Changing a nanobody against a chelicerate methyltransferase

Our target is a protein-lysine N-methyltransferase from Chelicerata, possibly just one domain of it: MALSSRLSCGHVCDNSSELNPSELGTKTYWEEAYQDELSNFTNHGDVGEVWFGSKNEHRVTTWMLQHAEKASHILDIGCGNGHLLIHLAKEGFTNLTGVDFIENAVTLARKLAAKEAVVVLFEVGDILEQELPCPCFSRKYDFVLDKGTYDAISLCPDNPQEKRMHYLQVVSRILAPGGHFVIVSCNWTQEELTDHFDRELVLVDTIPTPTFSFGGSQGRSVTALVFGFKSSRVKT

Our starting binder is a nanobody of 116 residues: QVQLVESGGGLVRTGGSLRLSCAASGSIISDGTVKWYRQAPGLQREWIATIKSRGGKYYASSVEGRFTGSRENEETVYLYLNNLEPEDTAVYYCEVVNSIRFRIYWGQGTQVTVSS

This is the structural model for those sequences.
């Protein structure tokens, strides 16, 4: 099922193709992964995996240091073991919230934040739930961060397009006026993400990541983008 | 395109040893967690070892003490199979979970046959 890109002359529809499903799109994979990571931390002090790697995480935190006030309200969706937020806390950010749908991920994140003597609020919650009972989804944030969660949703075998649309609606609702949505993806290009979010958001900045060339074309292993509202006014 | 290559299988007598390898070009191996599985005919696939990119190595109880994983270069992970028994006869697969690329890779497997 090969589709040419939107950039092909008149060939492909405006939609990006769907990704092939992966275990990384399933709750079962992440439950098992964080059960193991929590055990390894408890027994041996192992901190665990930094998804997308420390260099890309550092690029995000560097951008945050340049563009966000330390008192900004920040949510990390799919925070995992909290590594990104713990780093921001060490840099002096004071209003940090992480949410993950995996209970053991949140347990691990709380233990790591305690070990590092930093204050970060971690909550168990699923952004894809219809009613969003988690309190973190009832607040507004100056910055909403996503490192790999949109990718995981996109790799789900069940209705990933519908889930991505719901995800965007929630992000749009919880983003404060003048706020920014920062996303890091290895499965979607800048053009694809811009098109996906076009109903609600517009690209306002990019975070530089390495490029590589082969076969006469350029690509990226990771894309890091910043989105804002199309108008300067208010979804309250 | 196939990006993982398992090798090192073969026929060996009970008590013998083999070294399996799981290899790929680029940073697929060095940045990834390598998991080993095996599947005997008519049985379910069995997890046997995990070799993390950073940190520990973990083994199923059925192979602990006999099998050892090793990262000896950036493109290859080895699984040393010692004191082999007929029950170890299976196709051995490696899986790489690469957290940087957000991808899971599988090899095609390598046959291990242990004769009495």
């Amino acid at each position: 099922m090969a589709l040419s890109s939107r950039l092909s002359c008149g060939h492909v529809c405006d939609n990006s193709s769907e990704l092939n499903p992966s275990e990384l799109g399933t709750k079962t994979y992440w439950e098992e992964a964080y059960q193991d990571e929590l055990s390894n931390f408890t027994n041996h002090g192992d901190v665990g995996e930094v998804w997308f790697g420390s260099k890309n995480e550092h690029r995000v935190t560097t951008w945050m240091l340049q563009h966000a006030e330390k008192a900004s309200h920040i949510l990390d969706i799919g925070c995992g073991n909290g590594h990104l937020l713990i780093h921001l806390a060490k840099e002096g950010f004071t209003n940090l919230t992480g949410v993950d749908f995996i209970e053991n991920a949140v347990t691990l994140a709380r233990k790591l934040a305690a070990k590092e003597a930093v204050v970060v609020l971690f909550e168990v919650g699923d952004i894809l739930e219809q009613e969003l009972p988690c309190p973190c989804f009832s607040r507004k944030y100056d910055f909403v961060l996503d490192k790999g969660t949109y990718d995981a949703i996109s790799l789900c075998p069940d209705n990933p397009q519908e889930k991505r649309m719901h995800y965007l609606q929630v992000v749009s609702r919880i983003l404060a006026p003048g706020g920014h949505f920062v996303i890091v993806s290895c499965n979607w290009t800048q053009e694809e993400l811009t098109d996906h979010f076009d109903r609600e958001l517009v690209l306002v900045d990019t975070i530089p990541t390495p490029t590589f060339s082969f076969g006469g074309s350029q690509g990226r292993s990771v894309t890091a983008l910043v989105f804002g509202f199309k108008s300067s006014r208010v979804k309250t | 395109q196939v990006q993982l290559v398992e090798s090192g299988g073969g026929l060996v007598r009970t008590g013998g040893s083999l070294r399996l390898s799981c290899a790929a070009s680029g940073s697929i191996i060095s940045d990834g967690t390598v998991k080993w599985y095996r599947q005997a005919p008519g049985l379910q696939r069995e997890w046997i070892a995990t070799i993390k990119s950073r940190g520990g190595k973990y083994y199923a109880s059925s192979v602990e003490g006999r099998f050892t994983g090793s990262r000896e270069n950036e493109e290859t992970v080895y699984l040393y199979l010692n004191n082999l028994e007929p029950e170890d006869t299976a196709v051995y697969y490696c899986e790489v979970v690469n957290s940087i690329r957000f991808r899971i890779y599988w090899g095609q497997g390598t046959q291990v046959t242990v004769s009495s």

Let's look at the site, numbering residues sequentially along each chain. The target offers an acidic stretch of loop, with D46 and E49, followed by the aromatic W51 and F52. Nearby helices supply L24, W30, A152 and L155, along with more acids, including E23 and E37. The nanobody approaches with two of its loops, CDR2 and CDR3. The structures are all computed, and each effect is judged by a prediction model's score for the interface, with nothing measured in a lab.

We begin in the binder's CDR3 with R103->W, which is predicted to destabilize the complex. The arginine only grazes target L24, and with tryptophan there is no reliable placement of the binder. The bulky ring may be hard to accommodate, but we have no trustworthy contacts to confirm that.

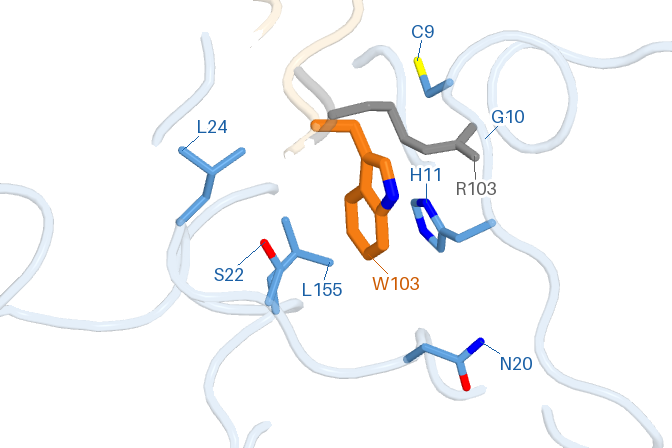
R103->W is shown with target H11, S22, L24 and L155, with the old side chain gray, the new one orange and target residues blue. Throughout, dashed lines are the polar contacts of just the one model drawn; the text counts only contacts that most of the models share.

At the same position, R103->A is expected to make little difference. Alanine brushes target L24 just as arginine does, although binder K52 loses its salt bridge to target E37. The long, charged side chain seems dispensable. The starting design remains the running best.

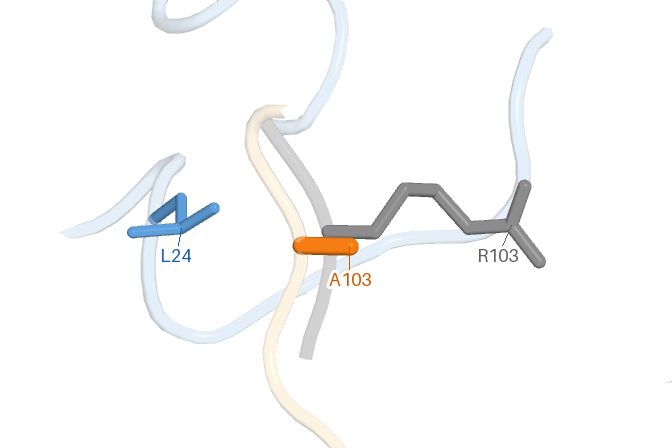
R103->A is shown beside target L24.

One residue along, I104->M comes out about level by the score. Isoleucine rests against target E23 and L24. The longer methionine also reaches target Y29, as does binder V97 in this variant. Those extra contacts bring no clear gain, so we keep isoleucine.

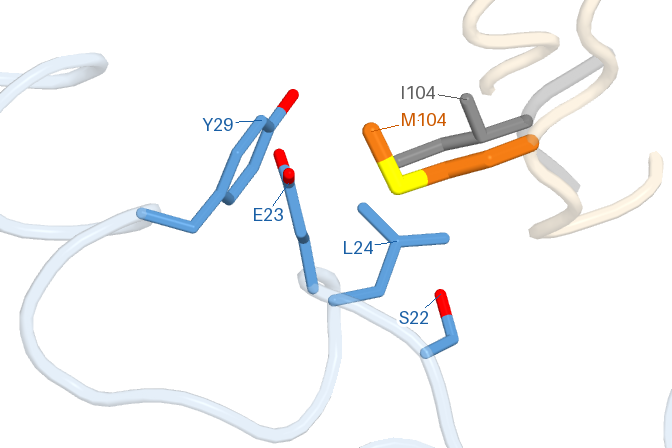
I104->M is shown with target S22, E23, L24 and Y29.

Still in CDR3, I100->L is predicted to leave the complex about as stable as before. Both side chains lie against target F52, and leucine also touches target G53. These two isomers apparently do much the same job, and the change is not kept.

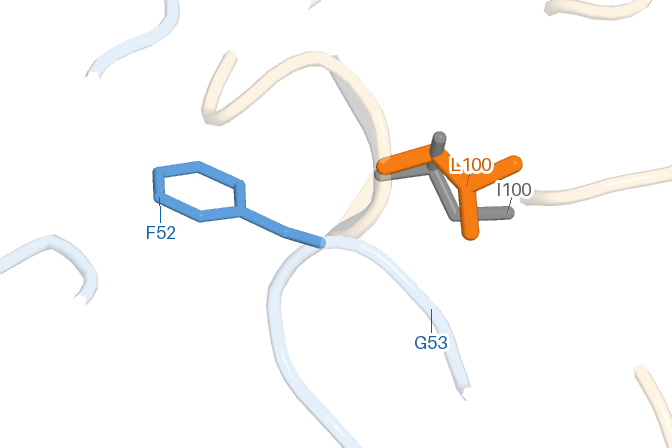
I100->L is shown with target F52 and G53.

Now take F102->Y, also in CDR3, which is expected to hurt badly. The phenylalanine sits in a pocket formed by target L24, W30, W51, F52, D151, A152, L155 and C186. With tyrosine, the model cannot settle on a convincing complex. The pocket is mostly hydrophobic, so a plausible reason is the cost of taking a hydroxyl out of water and fitting it inside.

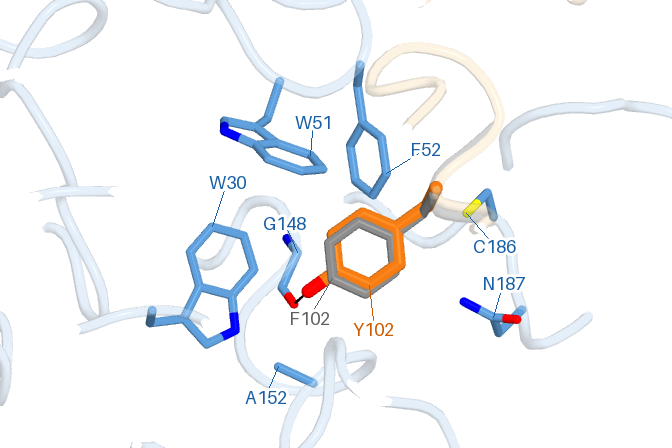
F102->Y is shown with target W30, W51, F52, A152 and C186.

Over in CDR2, G56->I is predicted to stabilize the complex. Glycine, having no side chain, hardly meets target D46, whereas isoleucine lies against it. Binder R54 also gains a salt bridge to that aspartate. The new bulk may fill a gap and settle the loop against the acidic surface. This variant becomes the running best.

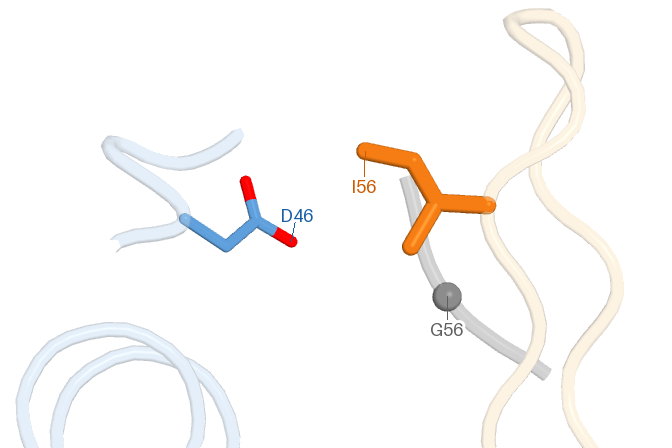
G56->I is shown beside target D46.

On that background, the CDR3 change S99->Y is superior by the score. Serine hydrogen-bonds to target E49, touches target W51 and makes a backbone-to-backbone hydrogen bond with target F52. Tyrosine keeps the backbone bond and packs against both E49 and W51, while binder S53 picks up a hydrogen bond to E49. So the ring seems to add packing without leaving the glutamate short of a partner. We carry Y99 forward.

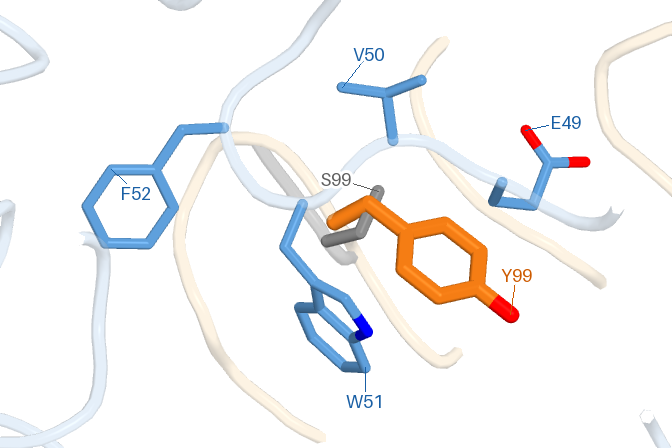
S99->Y is shown with target E49, V50, W51 and F52.

Next comes S53->T/I100->N/R103->A, spanning both loops, and the combination is expected to help. In CDR2, threonine keeps serine's hydrogen bond to target E49 and adds packing and a backbone hydrogen bond there. In CDR3, asparagine stays against target F52, and its amide bonds to the backbone of target G53, which isoleucine's side chain cannot do. A103 still only skims target L24. Elsewhere, binder K52 now leans on E49, and binder R54 loses a hydrogen bond to the backbone of target G48.

The new polar contacts could explain the gain, but we cannot assign it to any single change. Only R103->A has been tested alone, with little effect on the starting design. All three enter the running best.

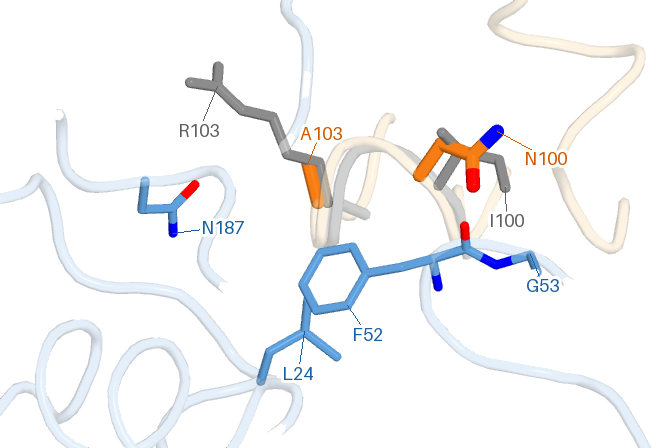
I100->N and R103->A are shown with target L24, F52, G53 and N187.

Back in CDR3, I104->N is inferior to the running best by the score. Here the isoleucine packs against target E23, L24 and Y29. Asparagine keeps L24 and hydrogen-bonds to E23, as does binder W106, but Y29 is lost. Binder T53 also gives up its hydrogen bonds to target E49, and binder K52 its packing there. Given that methionine is tolerated, this position appears to prefer a hydrophobic side chain.

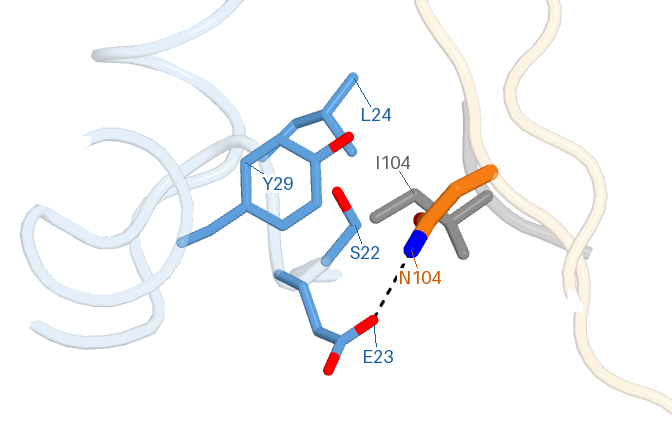
I104->N is shown with target S22, E23, L24 and Y29.

For the CDR2 change Y58->H, the prediction is a less stable complex. Tyrosine lies across target N40, H44 and D46 and hydrogen-bonds to D46. Histidine preserves a hydrogen bond and the contacts with N40 and H44, but no longer packs against D46. The smaller ring probably covers this patch less well, so tyrosine stays.

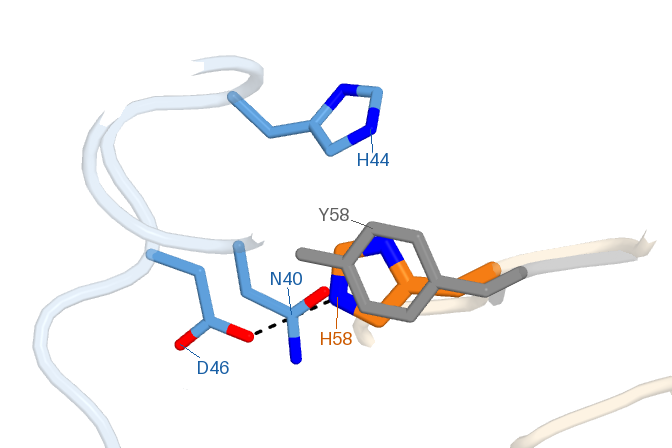
Y58->H is shown with target N40, H44 and D46.

Returning to CDR3, we have Y99->W, which is expected to hurt. Like tyrosine, tryptophan packs against target E49 and W51 and keeps the backbone bond to target F52. The losses are in CDR2, where binder K52 and T53 stop packing on E49 and T53 loses its backbone hydrogen bond to it. Perhaps the larger ring disturbs the way both loops gather around that glutamate.

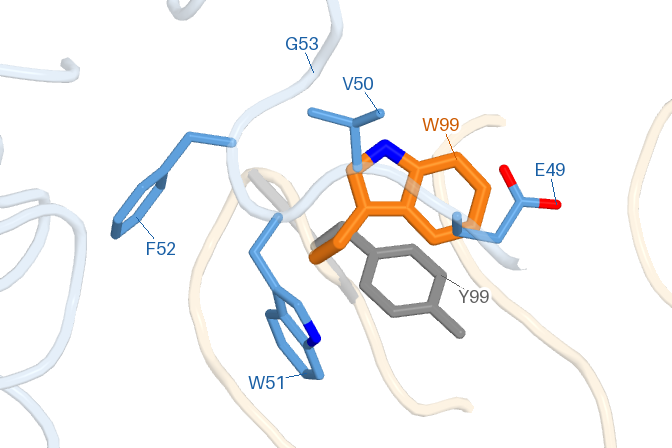
Y99->W is shown with target E49, W51, F52 and G53.

With Y99->E, the complex is predicted to be strongly destabilized. Again the position keeps its contacts with target E49, W51 and F52, and again the same CDR2 contacts disappear. The contacts alone don't explain why this drop is larger, but a negative charge beside target E49 is a likely cause. Y99 stays in the running best.

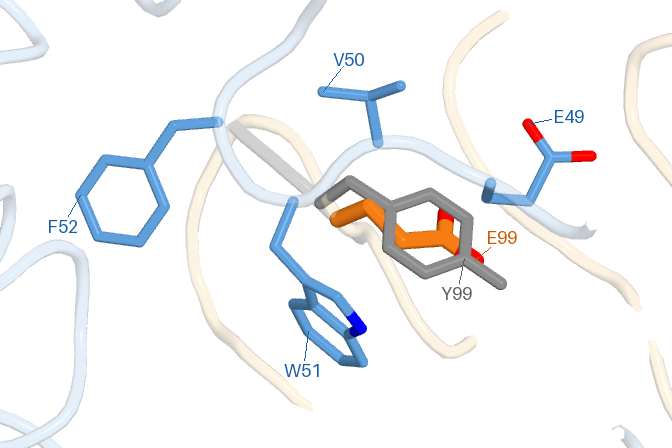
Y99->E is shown with target E49, V50, W51 and F52.

In CDR2, T53->D is inferior by the score. Threonine's hydrogen bonds and packing with target E49 give way to two carboxylates close together. Binder K52 trades its packing on E49 for a salt bridge, and binder R54 gains bridges to target D46 and E49, while binder Y58 stops packing on D46. The new bridges apparently cannot repay the repulsion and lost contacts, so we keep threonine.

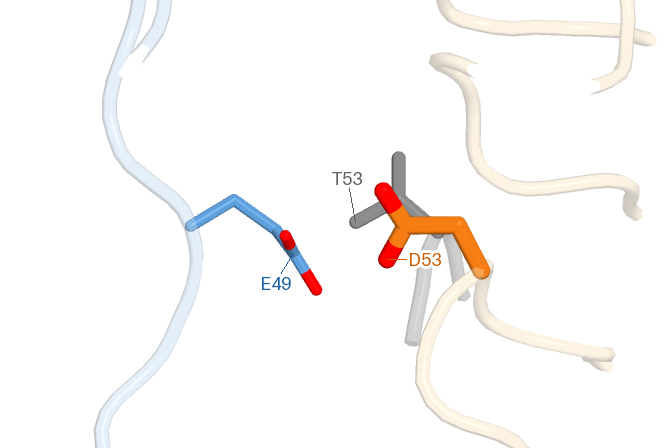
T53->D is shown beside target E49.

We now revisit F102->Y on the running best, and it is expected to hurt, though less severely than before. This time tyrosine occupies the pocket, keeps all of phenylalanine's contacts and hydrogen-bonds to the backbone of target G148. Binder Y58 loses its packing on target D46. Even with a partner, the hydroxyl seems to cost more than it returns.

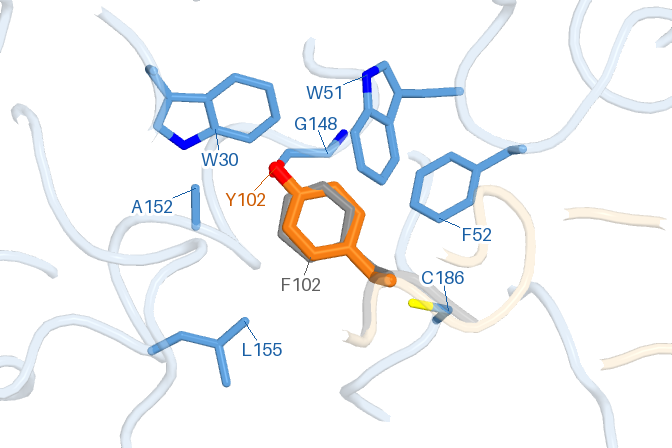
F102->Y is shown with target W30, W51, F52, G148, L155 and C186.

The overall best carries S53->T/G56->I/S99->Y/I100->N/R103->A. It is far superior to the starting design by the score, and its predicted interface is a confident one.

Here is its sequence: QVQLVESGGGLVRTGGSLRLSCAASGSIISDGTVKWYRQAPGLQREWIATIKTRGIKYYASSVEGRFTGSRENEETVYLYLNNLEPEDTAVYYCEVVNYNRFAIYWGQGTQVTVSS

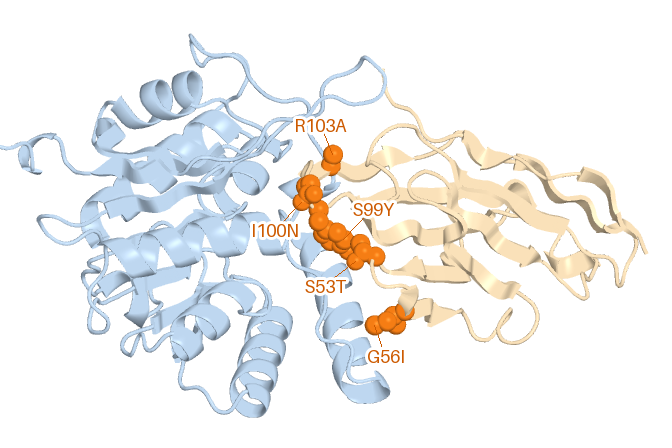
The whole final complex is shown with the target pale blue, the binder pale orange and the side chains that differ from the start as orange spheres.

So what does this target want from a binder? The predictions favor phenylalanine at binder 102, in the hydrophobic pocket, and a hydrophobic side chain at 104, against target L24 and Y29. They favor tyrosine at 99, packed on target E49 and W51, with its backbone paired to target F52. In CDR2, they favor isoleucine at 56 and tyrosine at 58 around target D46, while K52 bridges to target E37 and D46. The neutral hydrogen-bonding residues T53 and N100 are favored as part of a set with A103.

They argue against acids at binder 53 or 99, beside target E49, and against tryptophan at 99 or 103. They also disfavor a smaller ring at 58, and trading hydrophobic character at 102 or 104 for an extra hydrogen bond.